The target is a heme-binding protein.

Target sequence: MRDTKVLTLADVKKIAAAAEQEALKNNWAVSIAICDAGGHALWMQRMDGAPLMSAQVAPAKAHTCVLGGGKPSKVFEDMVNNGRFAALSMPITPLEGGEPIVVDGQVIGAVGVSGVKAPEDAQIARAGIAAL

Starting binder sequence: GDVYDYDLDYDFWAAFQRLKALYREYLKKDGGNDPEFDELARQFLKAFNNGDEEEVEELLEAMEELLAELQ

A model of the two together, with the target as the first chain:
Amino acid sequence: MRDTKVLTLADVKKIAAAAEQEALKNNWAVSIAICDAGGHALWMQRMDGAPLMSAQVAPAKAHTCVLGGGKPSKVFEDMVNNGRFAALSMPITPLEGGEPIVVDGQVIGAVGVSGVKAPEDAQIARAGIAAL
Amino acid sequence: GDVYDYDLDYDFWAAFQRLKALYREYLKKDGGNDPEFDELARQFLKAFNNGDEEEVEELLEAMEELLAELQ
Repeated sequence: MRDTKVLTLADVKKIAAAAEQEALKNNWAVSIAICDAGGHALWMQRMDGAPLMSAQVAPAKAHTCVLGGGKPSKVFEDMVNNGRFAALSMPITPLEGGEPIVVDGQVIGAVGVSGVKAPEDAQIARAGIAAL
Repeated sequence: GDVYDYDLDYDFWAAFQRLKALYREYLKKDGGNDPEFDELARQFLKAFNNGDEEEVEELLEAMEELLAELQ
């Protein structure tokens, strides 16, 4: 058995606040979702002006990171765009904007962002994680 | 905004979920070995990235029809 860290609500609030500030700094309106290592919800917010769909897509991107072994969701998007269409059948959402939370080489959760362009979604997620 | 703005937001997320469901069924039927089906999926991803609602919907319908013919 191996020791691992678990995100607290205090950690989650730091991540969410930093992600929101990155979005606000750029005048972007997005949904921000954070999940634990099992892909279960720890945080969901939809900023005013974010598309309704972003509230479904953001948690799907976060979930993809932990199911996919701690990879950014962009890795799976690249697989599909490079012709690995069978990846579409996987229980994952291959859309950039999900970033894993890795501590001491272990995936302890993920952040998913949706509402602006895919690289911008990922930028917001990374800004949140950097505040941890 | 008028009525068409309110009623015309195409649900690209639902379209993407339909594609995923179609691919799961496709892999069951022909083991994923139909080049025509794979080419339609490639065209879908291009149309999806361009935000082309009409083409996305046409491609989904074409994929559904082809899938119904596969063994």

All structures and binding effects here are model predictions, and experiments might show something different.

## Mutant 1: W13I + K20W

On the binder's first helix, W13 packs against target M53, Q56, V57, A60, T93 and L95 and hydrogen-bonds to Q56. Binder K20 touches target L88 and hydrogen-bonds to the backbone of L88, M90 and I92. What does W13I + K20W do?

Predicted affinity is much lower, so the starting binder remains the reference, the best design so far. The mutant has no reliable bound structure. Either substitution could be responsible: isoleucine lacks the broad indole ring, and tryptophan cannot reproduce lysine's spread of hydrogen bonds.

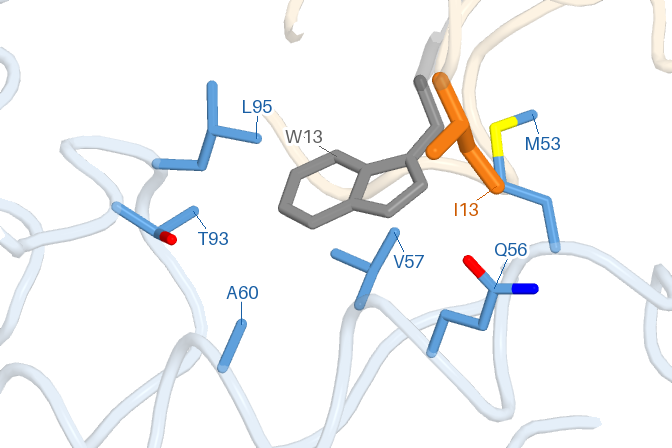
W13I is laid onto the reference pose, with the old side chain gray, the new one orange, and target M53, Q56, V57, A60, T93 and L95 blue. Each close-up shows one of several predicted models, with close polar atoms joined by dashes; the text goes by what most predictions agree on, which may be fewer bonds.

## Mutant 2: F16L + K20R

Binder F16, also on the first helix, rests against target L88, P94 and L95, while binder K20 bonds to the nearby target backbone. How does F16L + K20R fare?

It is predicted to bind more weakly, and its position on the target is uncertain. Arginine's broad, flat tip may fit poorly among the backbone carbonyls, but this pair does not separate that from the loss of the phenyl ring.

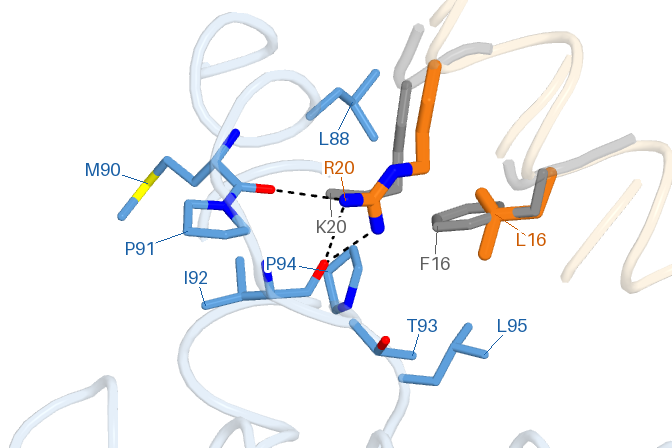
F16L and K20R are shown with target L88 and the stretch from M90 to L95.

## Mutant 3: L19V + L45S

Binder L19 on the first helix touches target L88, and binder L45 on the second meets target V80 and F85. What follows from L19V + L45S?

The modelled interaction gets weaker, and no dependable complex emerges. Both side chains shrink and one turns polar, probably leaving this hydrophobic patch less well covered.

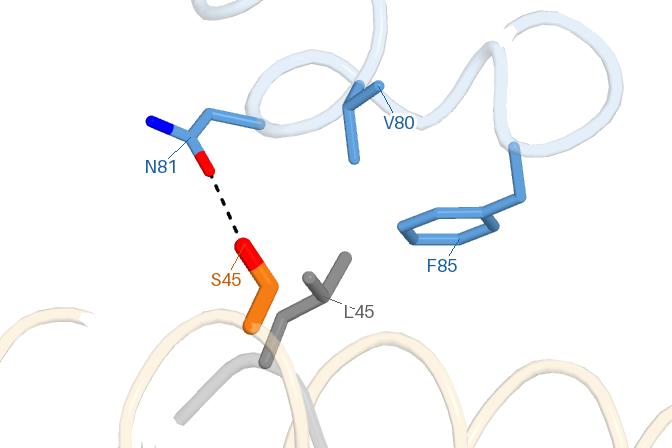
L45S appears beside target V80, N81 and F85.

## Mutant 4: R42S

Binder R42 lies on the second helix, against target F85. Does R42S change predicted binding?

Predicted binding is essentially unchanged, and the reference keeps arginine. Serine still touches target F85, suggesting that neither the long side chain nor its positive charge is needed.

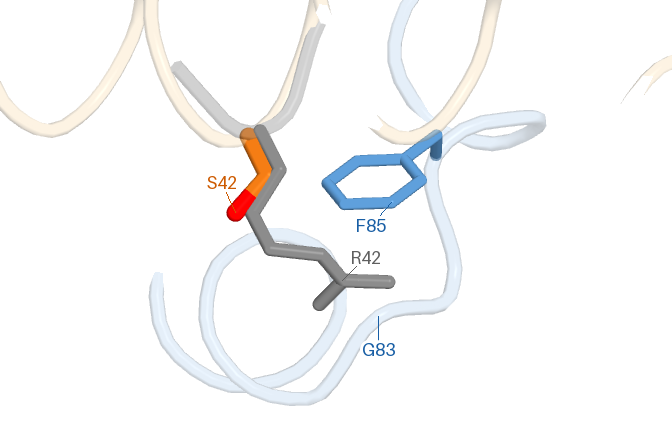
R42S is shown with target G83 and F85.

## Mutant 5: D38Y

One helical turn away, binder D38 also contacts target F85. What is the effect of D38Y?

The substitution is expected to reduce affinity. Tyrosine could in principle stack with phenylalanine, but no trustworthy bound arrangement is found. The ring may be too bulky for this position.

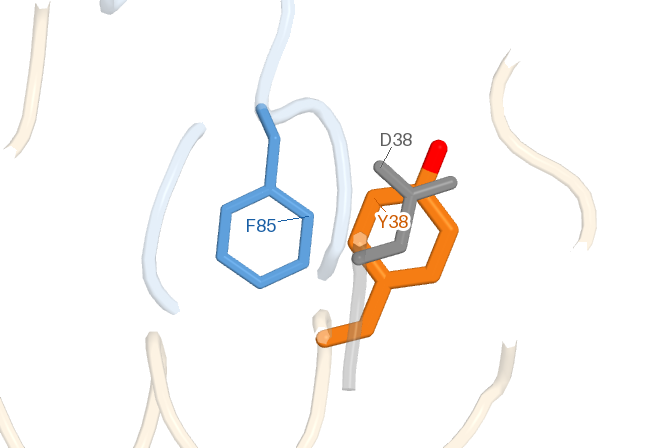
D38Y is drawn next to target F85.

## Mutant 6: D2P + L8D

Binder D2 and L8 sit in the N-terminal loop, and neither touches the target consistently. What happens with D2P + L8D?

Predicted affinity is higher, and this mutant becomes the reference. Neither new residue makes a lasting contact, and binder L45 loses its packing against target F85, so the contacts do not explain the gain. An indirect effect, such as proline stiffening the loop, is possible.

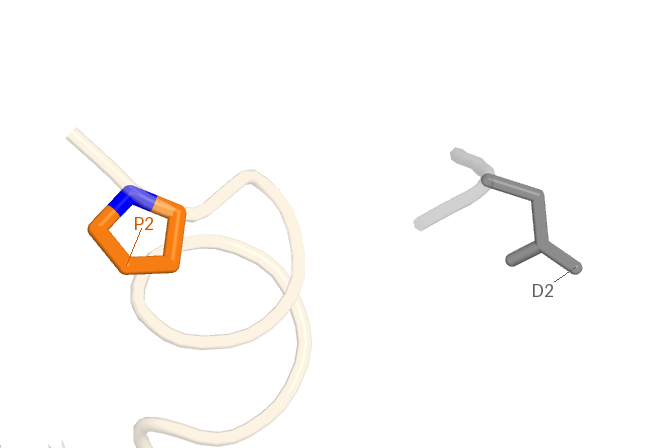
D2P is shown with the old binder laid onto the new pose and no target residue near enough to draw.

## Mutant 7: F12G + D38E

Binder F12 on the first helix leans on target M53, and binder D38 on target F85. How does F12G + D38E compare with the reference?

Predicted binding is reduced. Both new residues only graze those partners. Elsewhere, binder P2, Y4 and K20 gain packing with target L95, V116 and L88, respectively, while binder L27 and F48 part from target A86 and L95. Glycine removes a hydrophobic ring and may loosen the helix, although the glutamate could also be at fault.

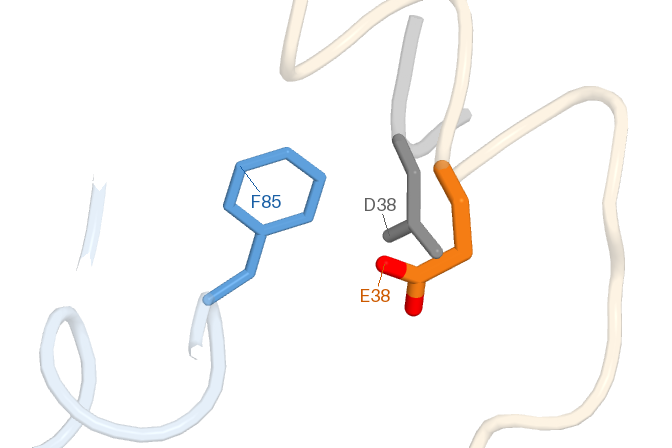
D38E is pictured with target F85.

## Mutant 8: D38E

Binder D38 borders target F85. What does D38E do alone, with binder F12 left in place?

This mutant is also predicted to bind more weakly, and it cannot be placed on the target with confidence. The charge is the same, so the extra length is the likelier problem, in keeping with D38Y. The loss in mutant 7 therefore cannot be pinned on F12G.

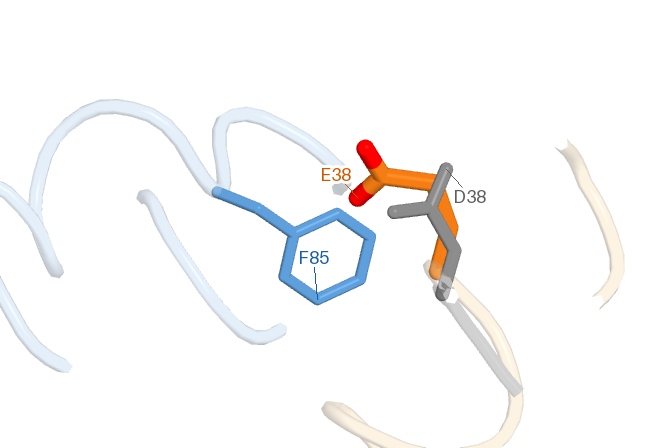
The single substitution D38E is shown beside target F85.

## Mutant 9: V3P + A41V

Binder V3 in the loop has no consistent target partner, while binder A41 on the second helix touches target F85. What comes of V3P + A41V?

The modelled interaction gets much stronger, and both substitutions join the reference. Binder P3 brushes target M53, and binder V41 keeps the contact with target F85. Binder K20 and L45 regain packing against target L88 and F85, respectively, and binder R24 gains a hydrogen bond to the backbone of target S89, though binder L27 leaves target A86. Valine may fill the space beside the ring better, and proline may steady the loop; their shares are unknown.

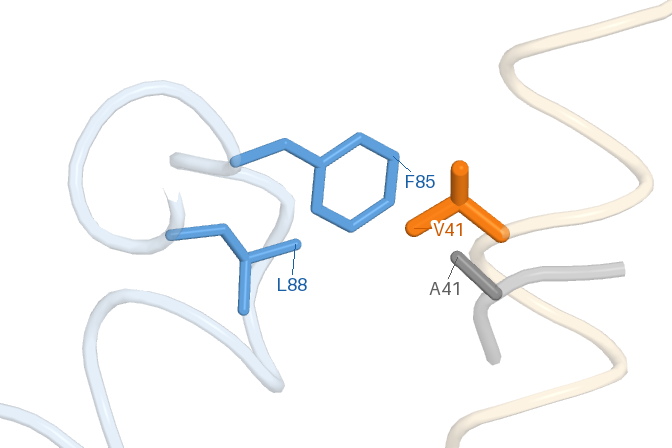
A41V is shown with target F85 and L88.

## Mutant 10: G1D + F16I

At the tip of the loop, binder G1 skims target E77 and A118, while binder F16 packs against target L88, P94 and L95. How does G1D + F16I turn out?

Predicted affinity is about the same, and neither substitution is kept. Binder D1 forms a salt bridge with target K61 and hydrogen-bonds to target S114 and the G115 backbone, but approaches the like charge of target D121. Binder I16 makes no consistent contact. Gains at the terminus may offset lost packing on the helix.

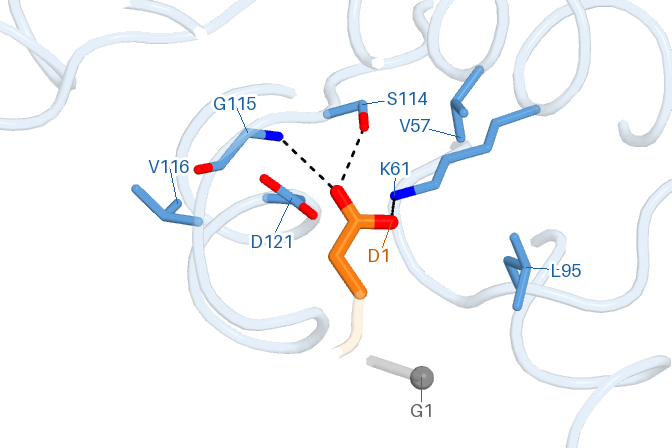
G1D appears among target residues including K61, S114, G115 and D121.

## Mutant 11: F16E + L45S

Binder F16 covers target L88, P94 and L95, and binder L45 covers target V80 and F85. What does F16E + L45S do?

The pair is expected to reduce affinity sharply, and the bound structure is uncertain. A carboxylate and a hydroxyl are probably poor partners for these nonpolar surfaces, since burying them sacrifices hydrogen bonds to water.

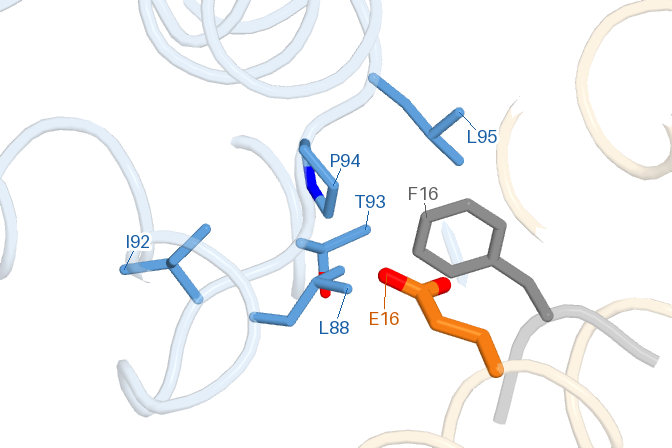
F16E is shown with target L88, I92, T93, P94 and L95.

## Mutant 12: F16Y + L45F

The same binder residues, facing the same hydrophobic patches, are now replaced with aromatic ones. How does F16Y + L45F fare?

Predicted binding is greatly reduced. Binder Y16 keeps target L88 and P94 but loses L95, and binder F45 touches target V80 and L88 but not F85. Binder K20 stops packing against target L88, and binder R24 loses its hold on target S89. Added bulk at either position may push the helices out of their close fit.

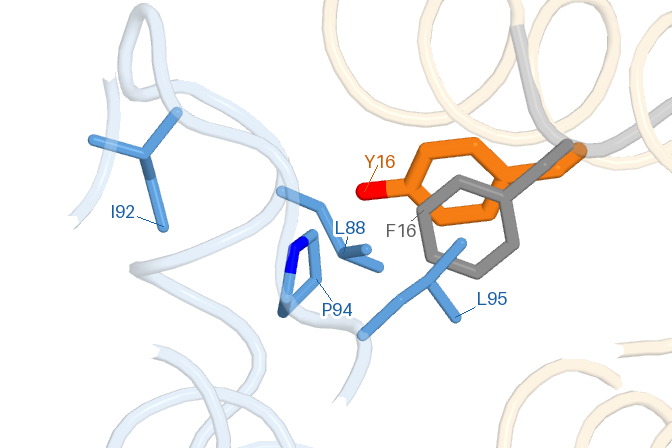
F16Y is drawn with target L88, I92, P94 and L95.

## Mutant 13: L45V

Binder L45 sits against target V80 and F85. What is the result of L45V?

The modelled interaction holds about level, and the reference keeps leucine. Valine touches target V80 and N81, while binder D38 loses contact with target F85. A smaller hydrophobic residue seems sufficient here. Since the D38 contact goes at no evident net cost, aspartate may suit its position more through compactness than through packing.

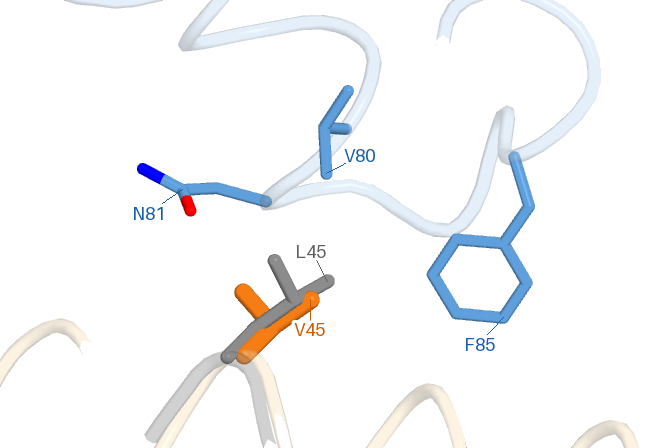
L45V is shown with target V80, N81 and F85.

## Mutant 14: D9T + L45V

Binder D9 lies in the loop with no regular target contact, while binder L45 meets target V80 and F85. What about D9T + L45V?

Again, predicted affinity hardly moves, and the reference stands. The contact changes seen with L45V alone recur, and binder R24 adds a hydrogen bond to the backbone of target M90. D9T thus appears roughly neutral.

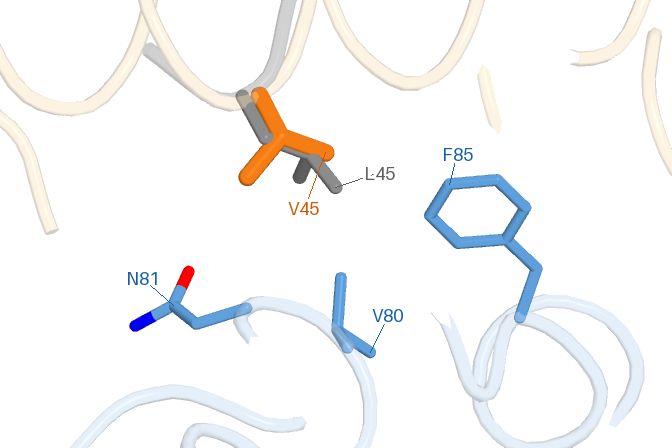
The L45V substitution of this pair appears beside target V80, N81 and F85.

## Mutant 15: Y23Q + R42E

Binder Y23 on the first helix lies across target F85 and L88, and binder R42 also touches that F85. How does Y23Q + R42E perform?

It is predicted to bind more weakly. Binder Q23 keeps both partners and hydrogen-bonds to the backbone of target F85, which binder E42 scarcely reaches. Binder Y6 and L27 gain contacts with target P51 and A86, respectively. Because R42S is tolerated, the lost aromatic ring is a plausible cause, but a penalty from glutamate cannot be excluded.

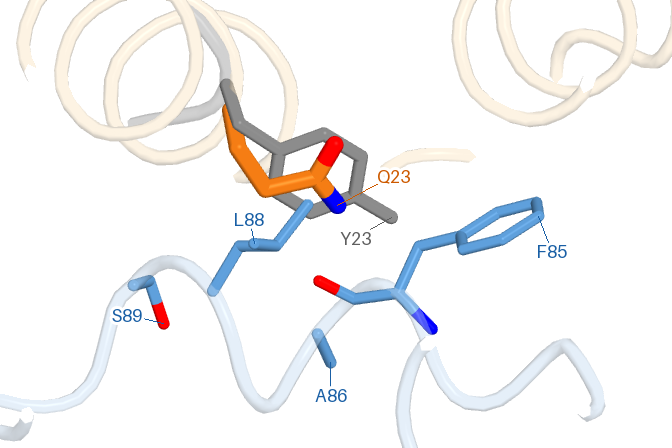
Y23Q is shown with target F85, A86, L88 and S89.

## Mutant 16: Y4Q + K20I

Binder Y4 in the loop rests on target G115, and binder K20 hydrogen-bonds to the backbone of target L88, M90 and I92. What does Y4Q + K20I bring?

Predicted affinity is lower. Binder Q4 only brushes target P51, and binder I20 touches target L88 without the hydrogen bonds. Binder W13 trades target A60 for L95, and binder D38 leaves target F85. Losing the lysine's bonds is a likely cost, although the tyrosine may matter too.

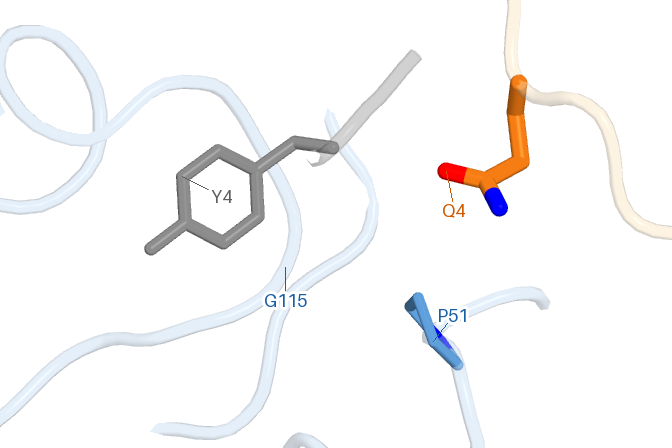
Y4Q is shown with target P51 and G115, with the old binder laid onto the new pose.

## Mutant 17: F16L

Binder F16 contacts target L88, P94 and L95. What does F16L do on its own?

It is expected to enhance affinity, and the mutant becomes the reference. Leucine touches only target L95, so added contact at this position is not the explanation. A smaller hydrophobic side chain may let its neighbours settle better while still reaching the target, which isoleucine does not reliably do. The result also casts suspicion on K20R in mutant 2, though the background there differs.

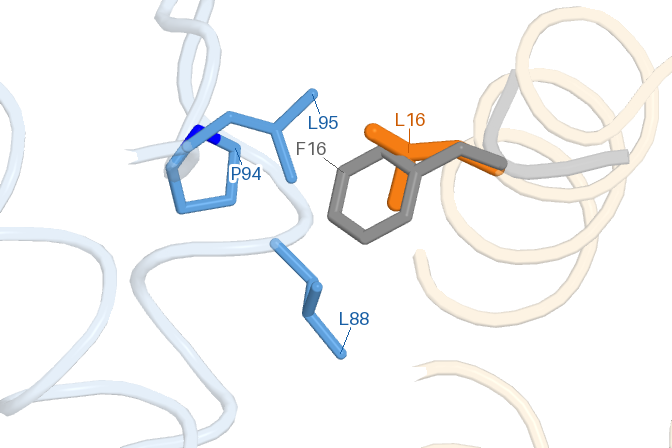
F16L is shown with target L88, P94 and L95.

## What this target wants from a binder

The best design overall carries D2P + V3P + L8D + F16L + A41V and is predicted to bind much more tightly than the starting binder, with a confidently modelled interface.

Final binder sequence: GPPYDYDDDYDFWAALQRLKALYREYLKKDGGNDPEFDELVRQFLKAFNNGDEEEVEELLEAMEELLAELQ

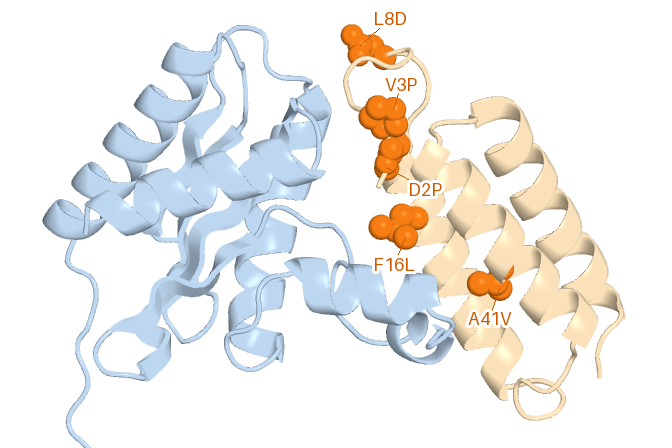
The final complex has the target in pale blue and the binder in pale orange, with side chains that differ from the start as orange spheres.

On the binder's first helix, the predictions favor a large aromatic, W13, over target M53, Q56, V57, A60 and T93, and a lysine, K20, bonding to the backbone of target L88, M90 and I92. Binder L19 and the ring of Y23 cover target L88, and binder R24 holds target S89. Support for these choices comes from contacts and, except for R24, paired substitutions. At binder position 16, leucine is favored over phenylalanine in a direct comparison.

Around target F85, the predictions favor a second helix with a short aspartate at 38, valine at 41, and leucine or valine at 45, while position 42 accepts arginine or serine. In the binder's loop, prolines at 2 and 3 each accompany a predicted gain, though neither is tested alone, and nor are L8D and A41V.

The predictions argue against glutamate or tyrosine at binder position 38. Less directly, they argue against replacing binder W13, K20 or Y23, and against polar or bulkier side chains at binder positions 16 and 45.